# Side-chain swaps in a nanobody directed at a maturase domain

The target was the group II intron maturase-specific domain from Williamwhitmania taraxaci.

Target sequence: MFAYTHYEHKVITNTNTNDMVAAIKAKLWQWQLKRKKKQADSLQQSTNLQHYVLMHKGTLRVMSARRIRNMRKKGILDKSFGWLRLNEIALYKTK

Starting nanobody, numbered sequentially along the chain: QVQLQESGGGLVQAGGSLRLSCAASGNIADFLRLGWYRQAPGKERELVASINAVGNTNYADSVKGRFTISRDNAKNTVYLQMNSLKPEDTAVYYCAARRPPDILSSGVSLGDYDYWGQGTQVTVSS

Structure prediction before any mutation:
Amino acid sequence: MFAYTHYEHKVITNTNTNDMVAAIKAKLWQWQLKRKKKQADSLQQSTNLQHYVLMHKGTLRVMSARRIRNMRKKGILDKSFGWLRLNEIALYKTK
Amino acid sequence: QVQLQESGGGLVQAGGSLRLSCAASGNIADFLRLGWYRQAPGKERELVASINAVGNTNYADSVKGRFTISRDNAKNTVYLQMNSLKPEDTAVYYCAARRPPDILSSGVSLGDYDYWGQGTQVTVSS
Repeated sequence: MFAYTHYEHKVITNTNTNDMVAAIKAKLWQWQLKRKKKQADSLQQSTNLQHYVLMHKGTLRVMSARRIRNMRKKGILDKSFGWLRLNEIALYKTK
Repeated sequence: QVQLQESGGGLVQAGGSLRLSCAASGNIADFLRLGWYRQAPGKERELVASINAVGNTNYADSVKGRFTISRDNAKNTVYLQMNSLKPEDTAVYYCAARRPPDILSSGVSLGDYDYWGQGTQVTVSS
């Protein structure tokens, strides 16, 4: 009985685990994005500089417009990078 | 994975209005850029309208001034308000979404969409 019960539980658990992992990932992404937007707004209030939420090295990050310009000047960003590209990749922009 | 579900299509008389909705769900739905494409019988699929994550919009010339794309971030839903409809607007309308690229990624690909809906029929009678 152990092997039969274990096998059925494992199969059912693997299927439910994949669905549960996807749901947890979606919830985590939503929470991370909301947190980063709030962080960006707080930073704009304290610095009076525009901030963006975007992907950087596979991670969701808050970056000021000044930092992005400095990255461009240092050659870290592609030479064709401009404000049109920034508007296409940004997930949030403060006022 | 991301799921896209369109609604709001149907039959309408010329000069009428319809509002299409596309709800996005899944692990990165809040991050997505959304657009509407359409395909009439025997024609290639064409861009109708798109909206990026910061709210900038783009419209096909044939729909400018008549169609409005908007986004409800709280519901992860994009809308296409279609006014002054014409028979040539008759098509299957598809919602499409793309993942956000990394700031370090090179290249610009404005038409690359990762996820597509099933489509909703819009028919405009004379």

All structures and binding effects described here are model predictions, and experiments might show otherwise.

1. Swapping binder proline 100 to serine and leucine 104 to valine was predicted to be severely damaging. In CDR3, Pro100 had rested against target Met55 and Leu91, and Leu104 against target His56 and Lys57. The mutant could not be placed reliably, perhaps because the loop had lost both rigidity and nonpolar surface.

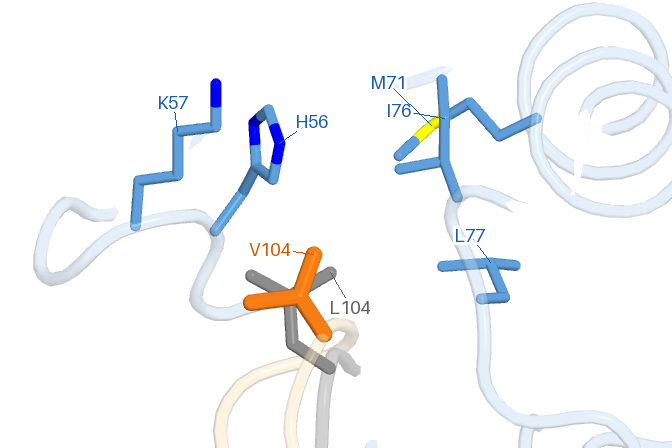
Binder leucine 104 to valine near target His56 and Lys57, with the old side chain gray, the new one orange and target residues blue. Throughout, dashed lines are the polar contacts of just the one model drawn; the description keeps to bonds found in a majority of the models.

2. Valine 54 to asparagine with asparagine 56 to threonine, both in CDR2, ranked level with the parent sequence and was not kept. Val54 had touched target Ala90, Tyr92 and Lys93, and Asn56 had grazed target Asn87, but neither replacement made steady contact. Binder Asn52 also lost its hydrogen bond to the target Asn87 backbone. A new backbone hydrogen bond from binder Asn73 to target Gln30 may have compensated.

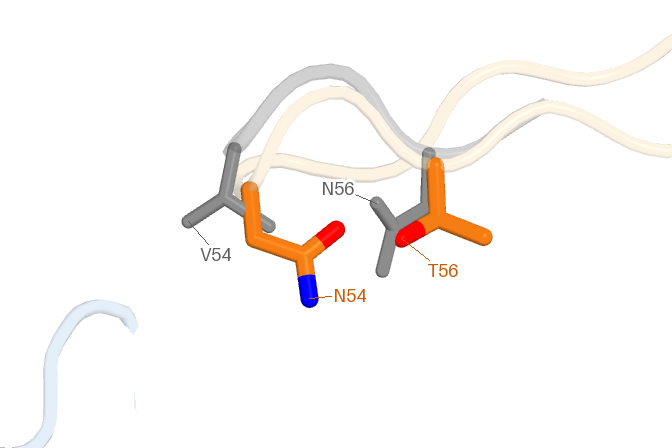
Valine 54 to asparagine and asparagine 56 to threonine, with the old binder overlaid on the new pose.

3. The predicted effect of aspartate 102 to glycine with leucine 104 to threonine was strongly negative, and no dependable pose emerged. Asp102 had lain against target His56 and hydrogen-bonded to the backbone of target Lys57 and Gly58. Glycine has no side chain to accept such bonds, and threonine offers that loop less nonpolar surface than leucine.

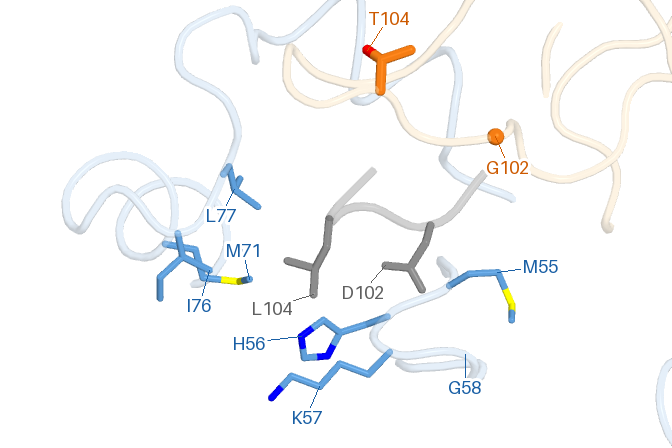
Aspartate 102 to glycine and leucine 104 to threonine, overlaid on the earlier pose near target His56, Lys57 and Gly58.

4. The mutant combining aspartate 30 to asparagine, in CDR1, with leucine 104 to tryptophan ranked lower. Its placement was uncertain, leaving the former contacts of Asp30 with target Leu33, and of Leu104 with target His56 and Lys57, unconfirmed. Enlarging residue 104 had thus failed alongside shrinking it, though always with another swap present.

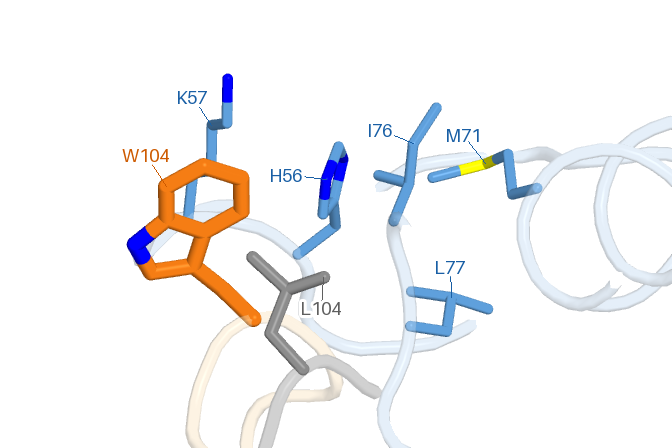
Leucine 104 to tryptophan near target His56 and Lys57.

5. Aspartate 30 to phenylalanine with asparagine 56 to threonine was predicted to be tolerated, and the parent sequence stood. Phe30 kept the contact with target Leu33 and added target Trp29 and Leu91, while Thr56 again made no steady contact. Although an aromatic ring suits these hydrophobic neighbours, the wider contact brought no net gain.

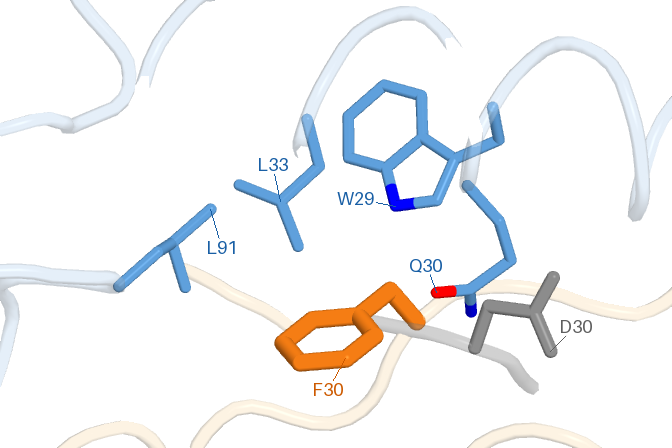
Aspartate 30 to phenylalanine near target Trp29, Leu33 and Leu91, with the old binder overlaid on the new pose.

6. Together, aspartate 30 to asparagine, valine 54 to leucine and serine 106 to glycine were predicted to be advantageous, and this mutant became the parent sequence. Asn30 lay against target Trp29 instead of Leu33. The longer Leu54 kept target Ala90 and Tyr92 and reached Asn87 in place of Lys93. Gly106 only brushed target Asp78, which serine had contacted. Better coverage by leucine was a plausible contributor, but no swap was isolated.

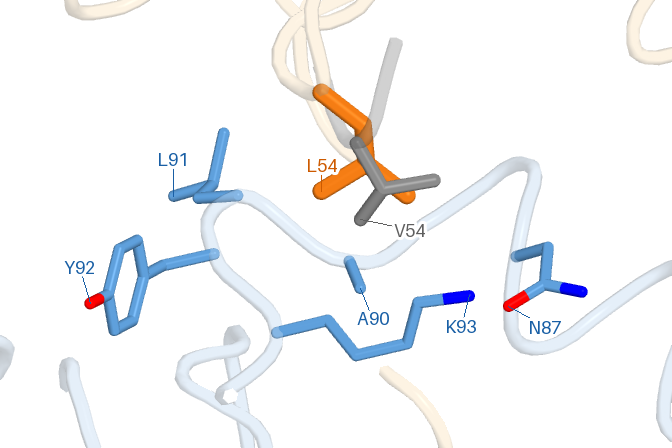
Valine 54 to leucine near target Asn87, Ala90 and Tyr92.

7. Leucine 54 to methionine with glycine 106 to leucine had a negative predicted effect. Met54 retained only target Tyr92. Leu106 reached hydrophobic target Phe81 and Ile89, but binder Arg33 lost a salt bridge with target Glu88, and binder Ser105 a backbone hydrogen bond to target Arg85. The added nonpolar contact may have come at the expense of these polar ones.

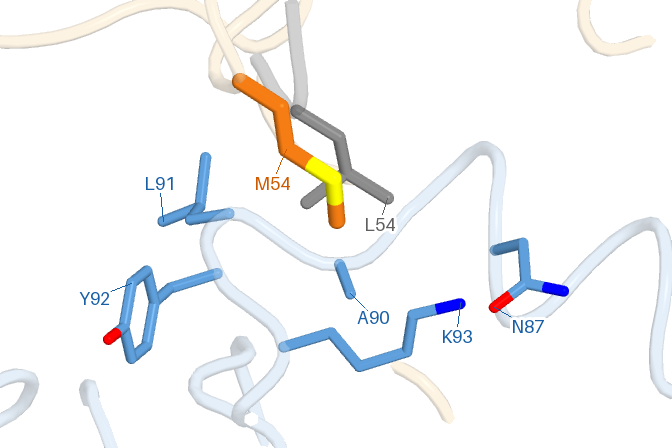
Leucine 54 to methionine near target Asn87, Ala90 and Tyr92.

8. Arginine 33 to histidine, proline 100 to isoleucine and aspartate 102 to lysine together ranked far lower, with no credible pose. Histidine is shorter than arginine and mostly uncharged, a poor partner for target Glu88. Isoleucine lacks the ring that had met target Met55 and Leu91, and lysine cannot accept hydrogen bonds from the target Lys57 and Gly58 backbone. Any of these could have been responsible.

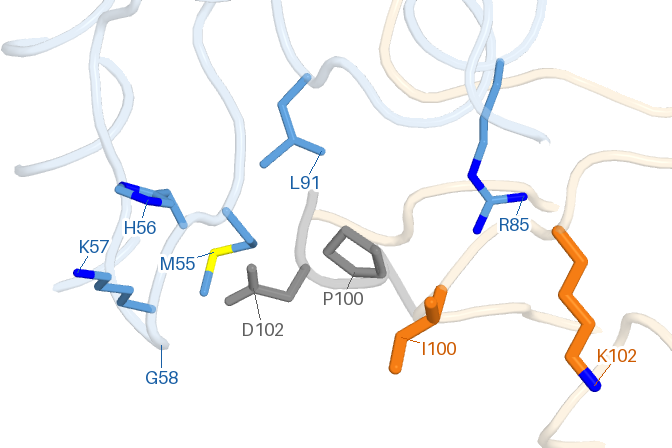
Proline 100 to isoleucine and aspartate 102 to lysine, overlaid on the earlier pose near target Met55, Lys57, Gly58 and Leu91.

9. Asparagine 27 to phenylalanine with isoleucine 103 to methionine left the ranking essentially unchanged and was not adopted. Phe27 sat against target Ala26, which asparagine had only grazed. Ile103 had occupied a largely hydrophobic pocket formed by target Leu54, His56, Ile68, Leu77, Phe81 and Ile89. Met103 exchanged both isoleucines for target Met63 and Met71 and kept the main-chain hydrogen bond with target Met55, suggesting that the pocket could accommodate a flexible nonpolar chain.

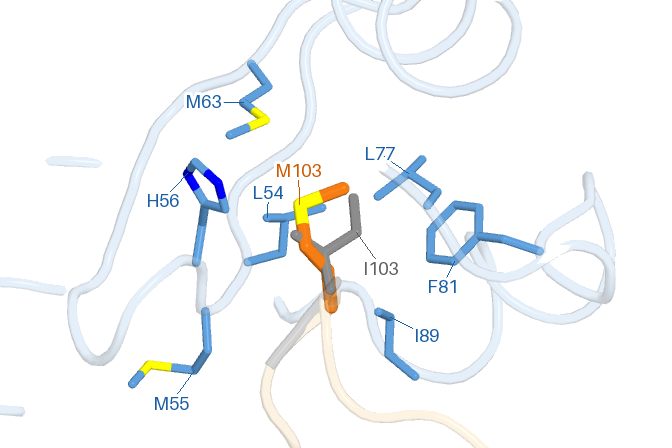
Isoleucine 103 to methionine among target Leu54, His56, Met63, Leu77 and Phe81.

10. The mutant carrying asparagine 27 to tyrosine and serine 105 to aspartate ranked higher and replaced the parent sequence. Tyr27 extended a marginal contact with target Ala26 into packing against Lys25 and Ala26. Asp105 preserved the backbone hydrogen bond to target Arg85. Its negative charge may have suited this basic target, although no salt bridge appeared.

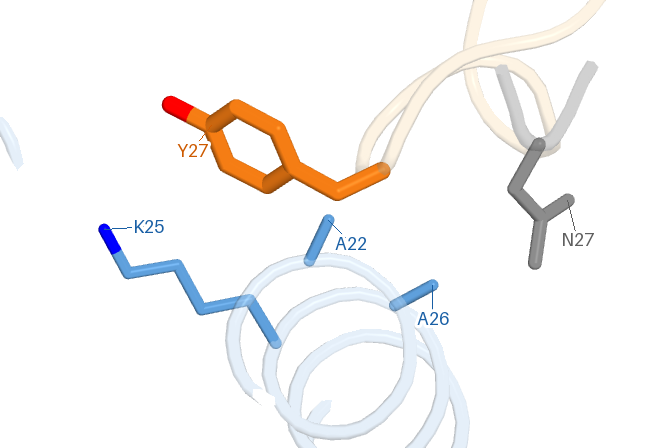
Asparagine 27 to tyrosine near target Lys25 and Ala26, with the old binder overlaid on the new pose.

11. Leucine 54 to tryptophan with leucine 110 to tryptophan was predicted to be very damaging. Trp54 hydrogen-bonded to the backbone of target Asn87 and Ala90 but lost Tyr92, and Trp110 scarcely reached target Glu88, which leucine had contacted. Binder Asn52 lost its hydrogen bonds to target Asn87 and Glu88, and binder Tyr27 left target Ala26. The bulky rings may have displaced the nanobody.

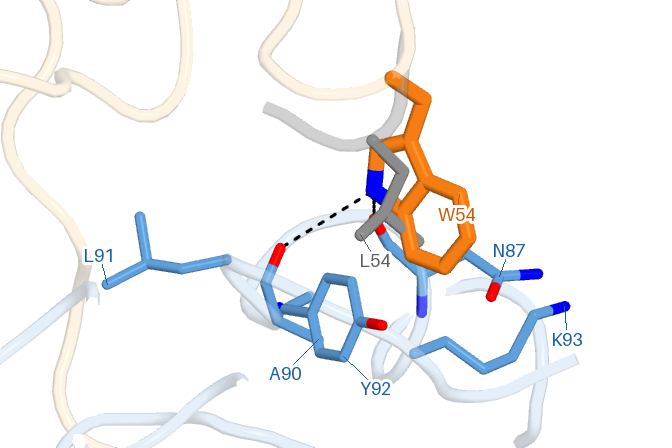
Leucine 54 to tryptophan near target Asn87, Ala90 and Lys93.

12. Alanine 29 to aspartate with proline 101 to valine had a positive predicted effect, and both swaps were carried forward. Ala29 had made no steady contact, whereas Asp29 lay against target Gln30 and hydrogen-bonded to it, as a carboxylate readily does with an amide. Binder Tyr27 gained target Lys27. Val101 only skimmed target Met55, Arg85 and Ile89, where proline had packed against Ile89, so CDR1 seemed the likelier source of the gain.

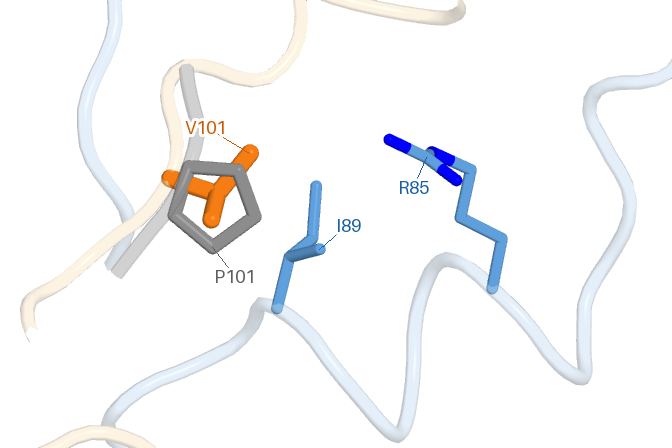
Proline 101 to valine near target Arg85 and Ile89.

13. Leucine 54 to glutamine, aspartate 102 to phenylalanine and isoleucine 103 to tyrosine ranked far below the parent sequence and gave no trustworthy pose. Glutamine made the contact with target Ala90 and Tyr92 more polar, phenylalanine could not hydrogen-bond to the target Lys57 and Gly58 backbone, and tyrosine may have been too large for the pocket beside target Phe81.

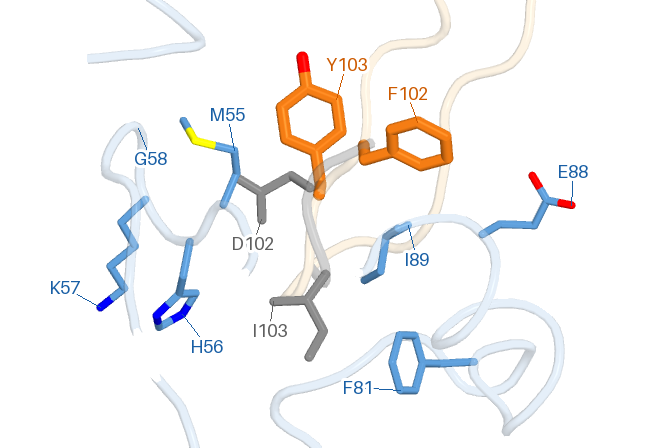
Isoleucine 103 to tyrosine and aspartate 102 to phenylalanine near target His56, Lys57, Phe81 and Ile89.

14. For leucine 54 to tryptophan with proline 100 to tyrosine, the predicted effect was sharply negative. Trp54 kept leucine's partners, and Tyr100 kept target Trp29 while trading Leu91 for Met55. The clearer losses lay elsewhere: binder Tyr27 left target Lys27, and the hydrogen bonds from binder Asp29 to target Gln30 and binder Asn52 to target Asn87 disappeared. The larger side chains may have shifted the fit.

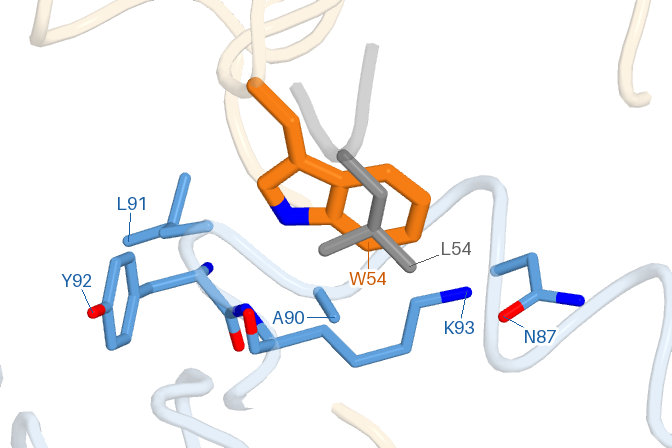
Leucine 54 to tryptophan near target Asn87, Ala90, Tyr92 and Lys93.

15. Reverting tyrosine 27 to asparagine while swapping leucine 54 to tryptophan also ranked far lower. Asn27 hydrogen-bonded to target Gln30 but gave up Ala26 and Lys27. Trp54 bonded to the target Ala90 backbone, while binder Asp29 and Asn52 again lost their bonds to target Gln30 and Asn87. Every Trp54 mutant had fared very poorly, which implicated its bulk, although it was never tested alone.

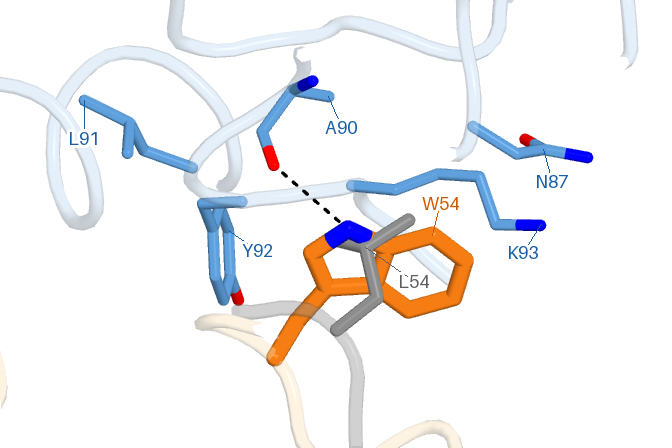
Leucine 54 to tryptophan beside target Asn87, Ala90 and Tyr92.

16. Leucine 54 to isoleucine with aspartate 102 to serine was predicted to be damaging. Ile54 retained all of leucine's partners, but Ser102 merely brushed target Met55, His56 and Lys57, without aspartate's hydrogen bonds to the target backbone. That loss was the likelier cause, and a new salt bridge between binder Arg98 and target Glu88 did not rescue the mutant.

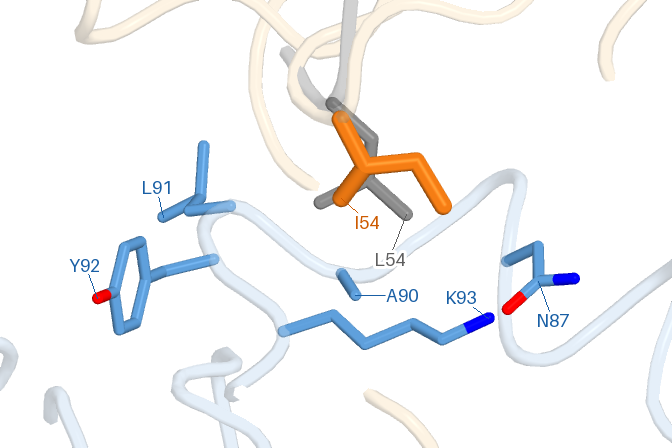
Leucine 54 to isoleucine near target Asn87, Ala90, Tyr92 and Lys93.

The best design overall was mutant 12, which ranked far above the starting nanobody and had a confidently modelled interface. It carried Tyr27, Asp29, Asn30, Leu54, Val101, Asp105 and Gly106.

Final sequence: QVQLQESGGGLVQAGGSLRLSCAASGYIDNFLRLGWYRQAPGKERELVASINALGNTNYADSVKGRFTISRDNAKNTVYLQMNSLKPEDTAVYYCAARRPVDILDGGVSLGDYDYWGQGTQVTVSS

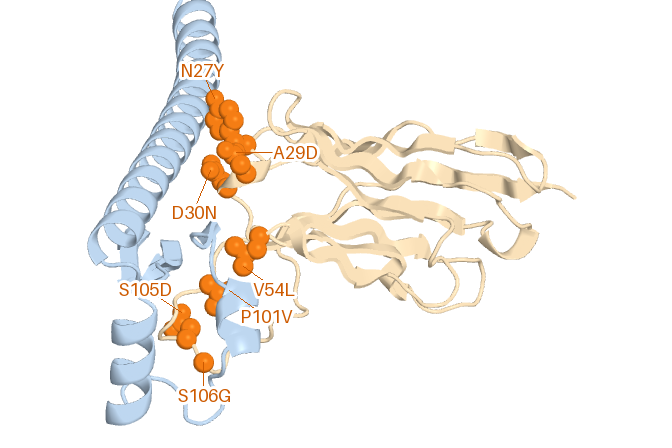
The final complex, with the target pale blue, the binder pale orange and side chains differing from the start as orange spheres.

For this target, the predictions favored a CDR3 with aspartate at 102 to bond to the target Lys57 and Gly58 backbone, and isoleucine or possibly methionine at 103 to fill the pocket around target Leu77 and Phe81. Proline at 100 and leucine at 104 flanked them, and the backbone of binder residues 105 and 108 bonded to target Arg85. In CDR2, leucine at 54 covered target Ala90 and Tyr92, while binder Asn52 bonded to target Asn87 and Glu88. In CDR1, the favored design placed tyrosine at 27 against target Ala26 and Lys27, aspartate at 29 against target Gln30, and arginine at 33 against target Glu88. The predictions argued against tryptophan at binder position 54 and against replacing Pro100, Asp102 or Leu104, although each of these swaps was seen only in combination with others.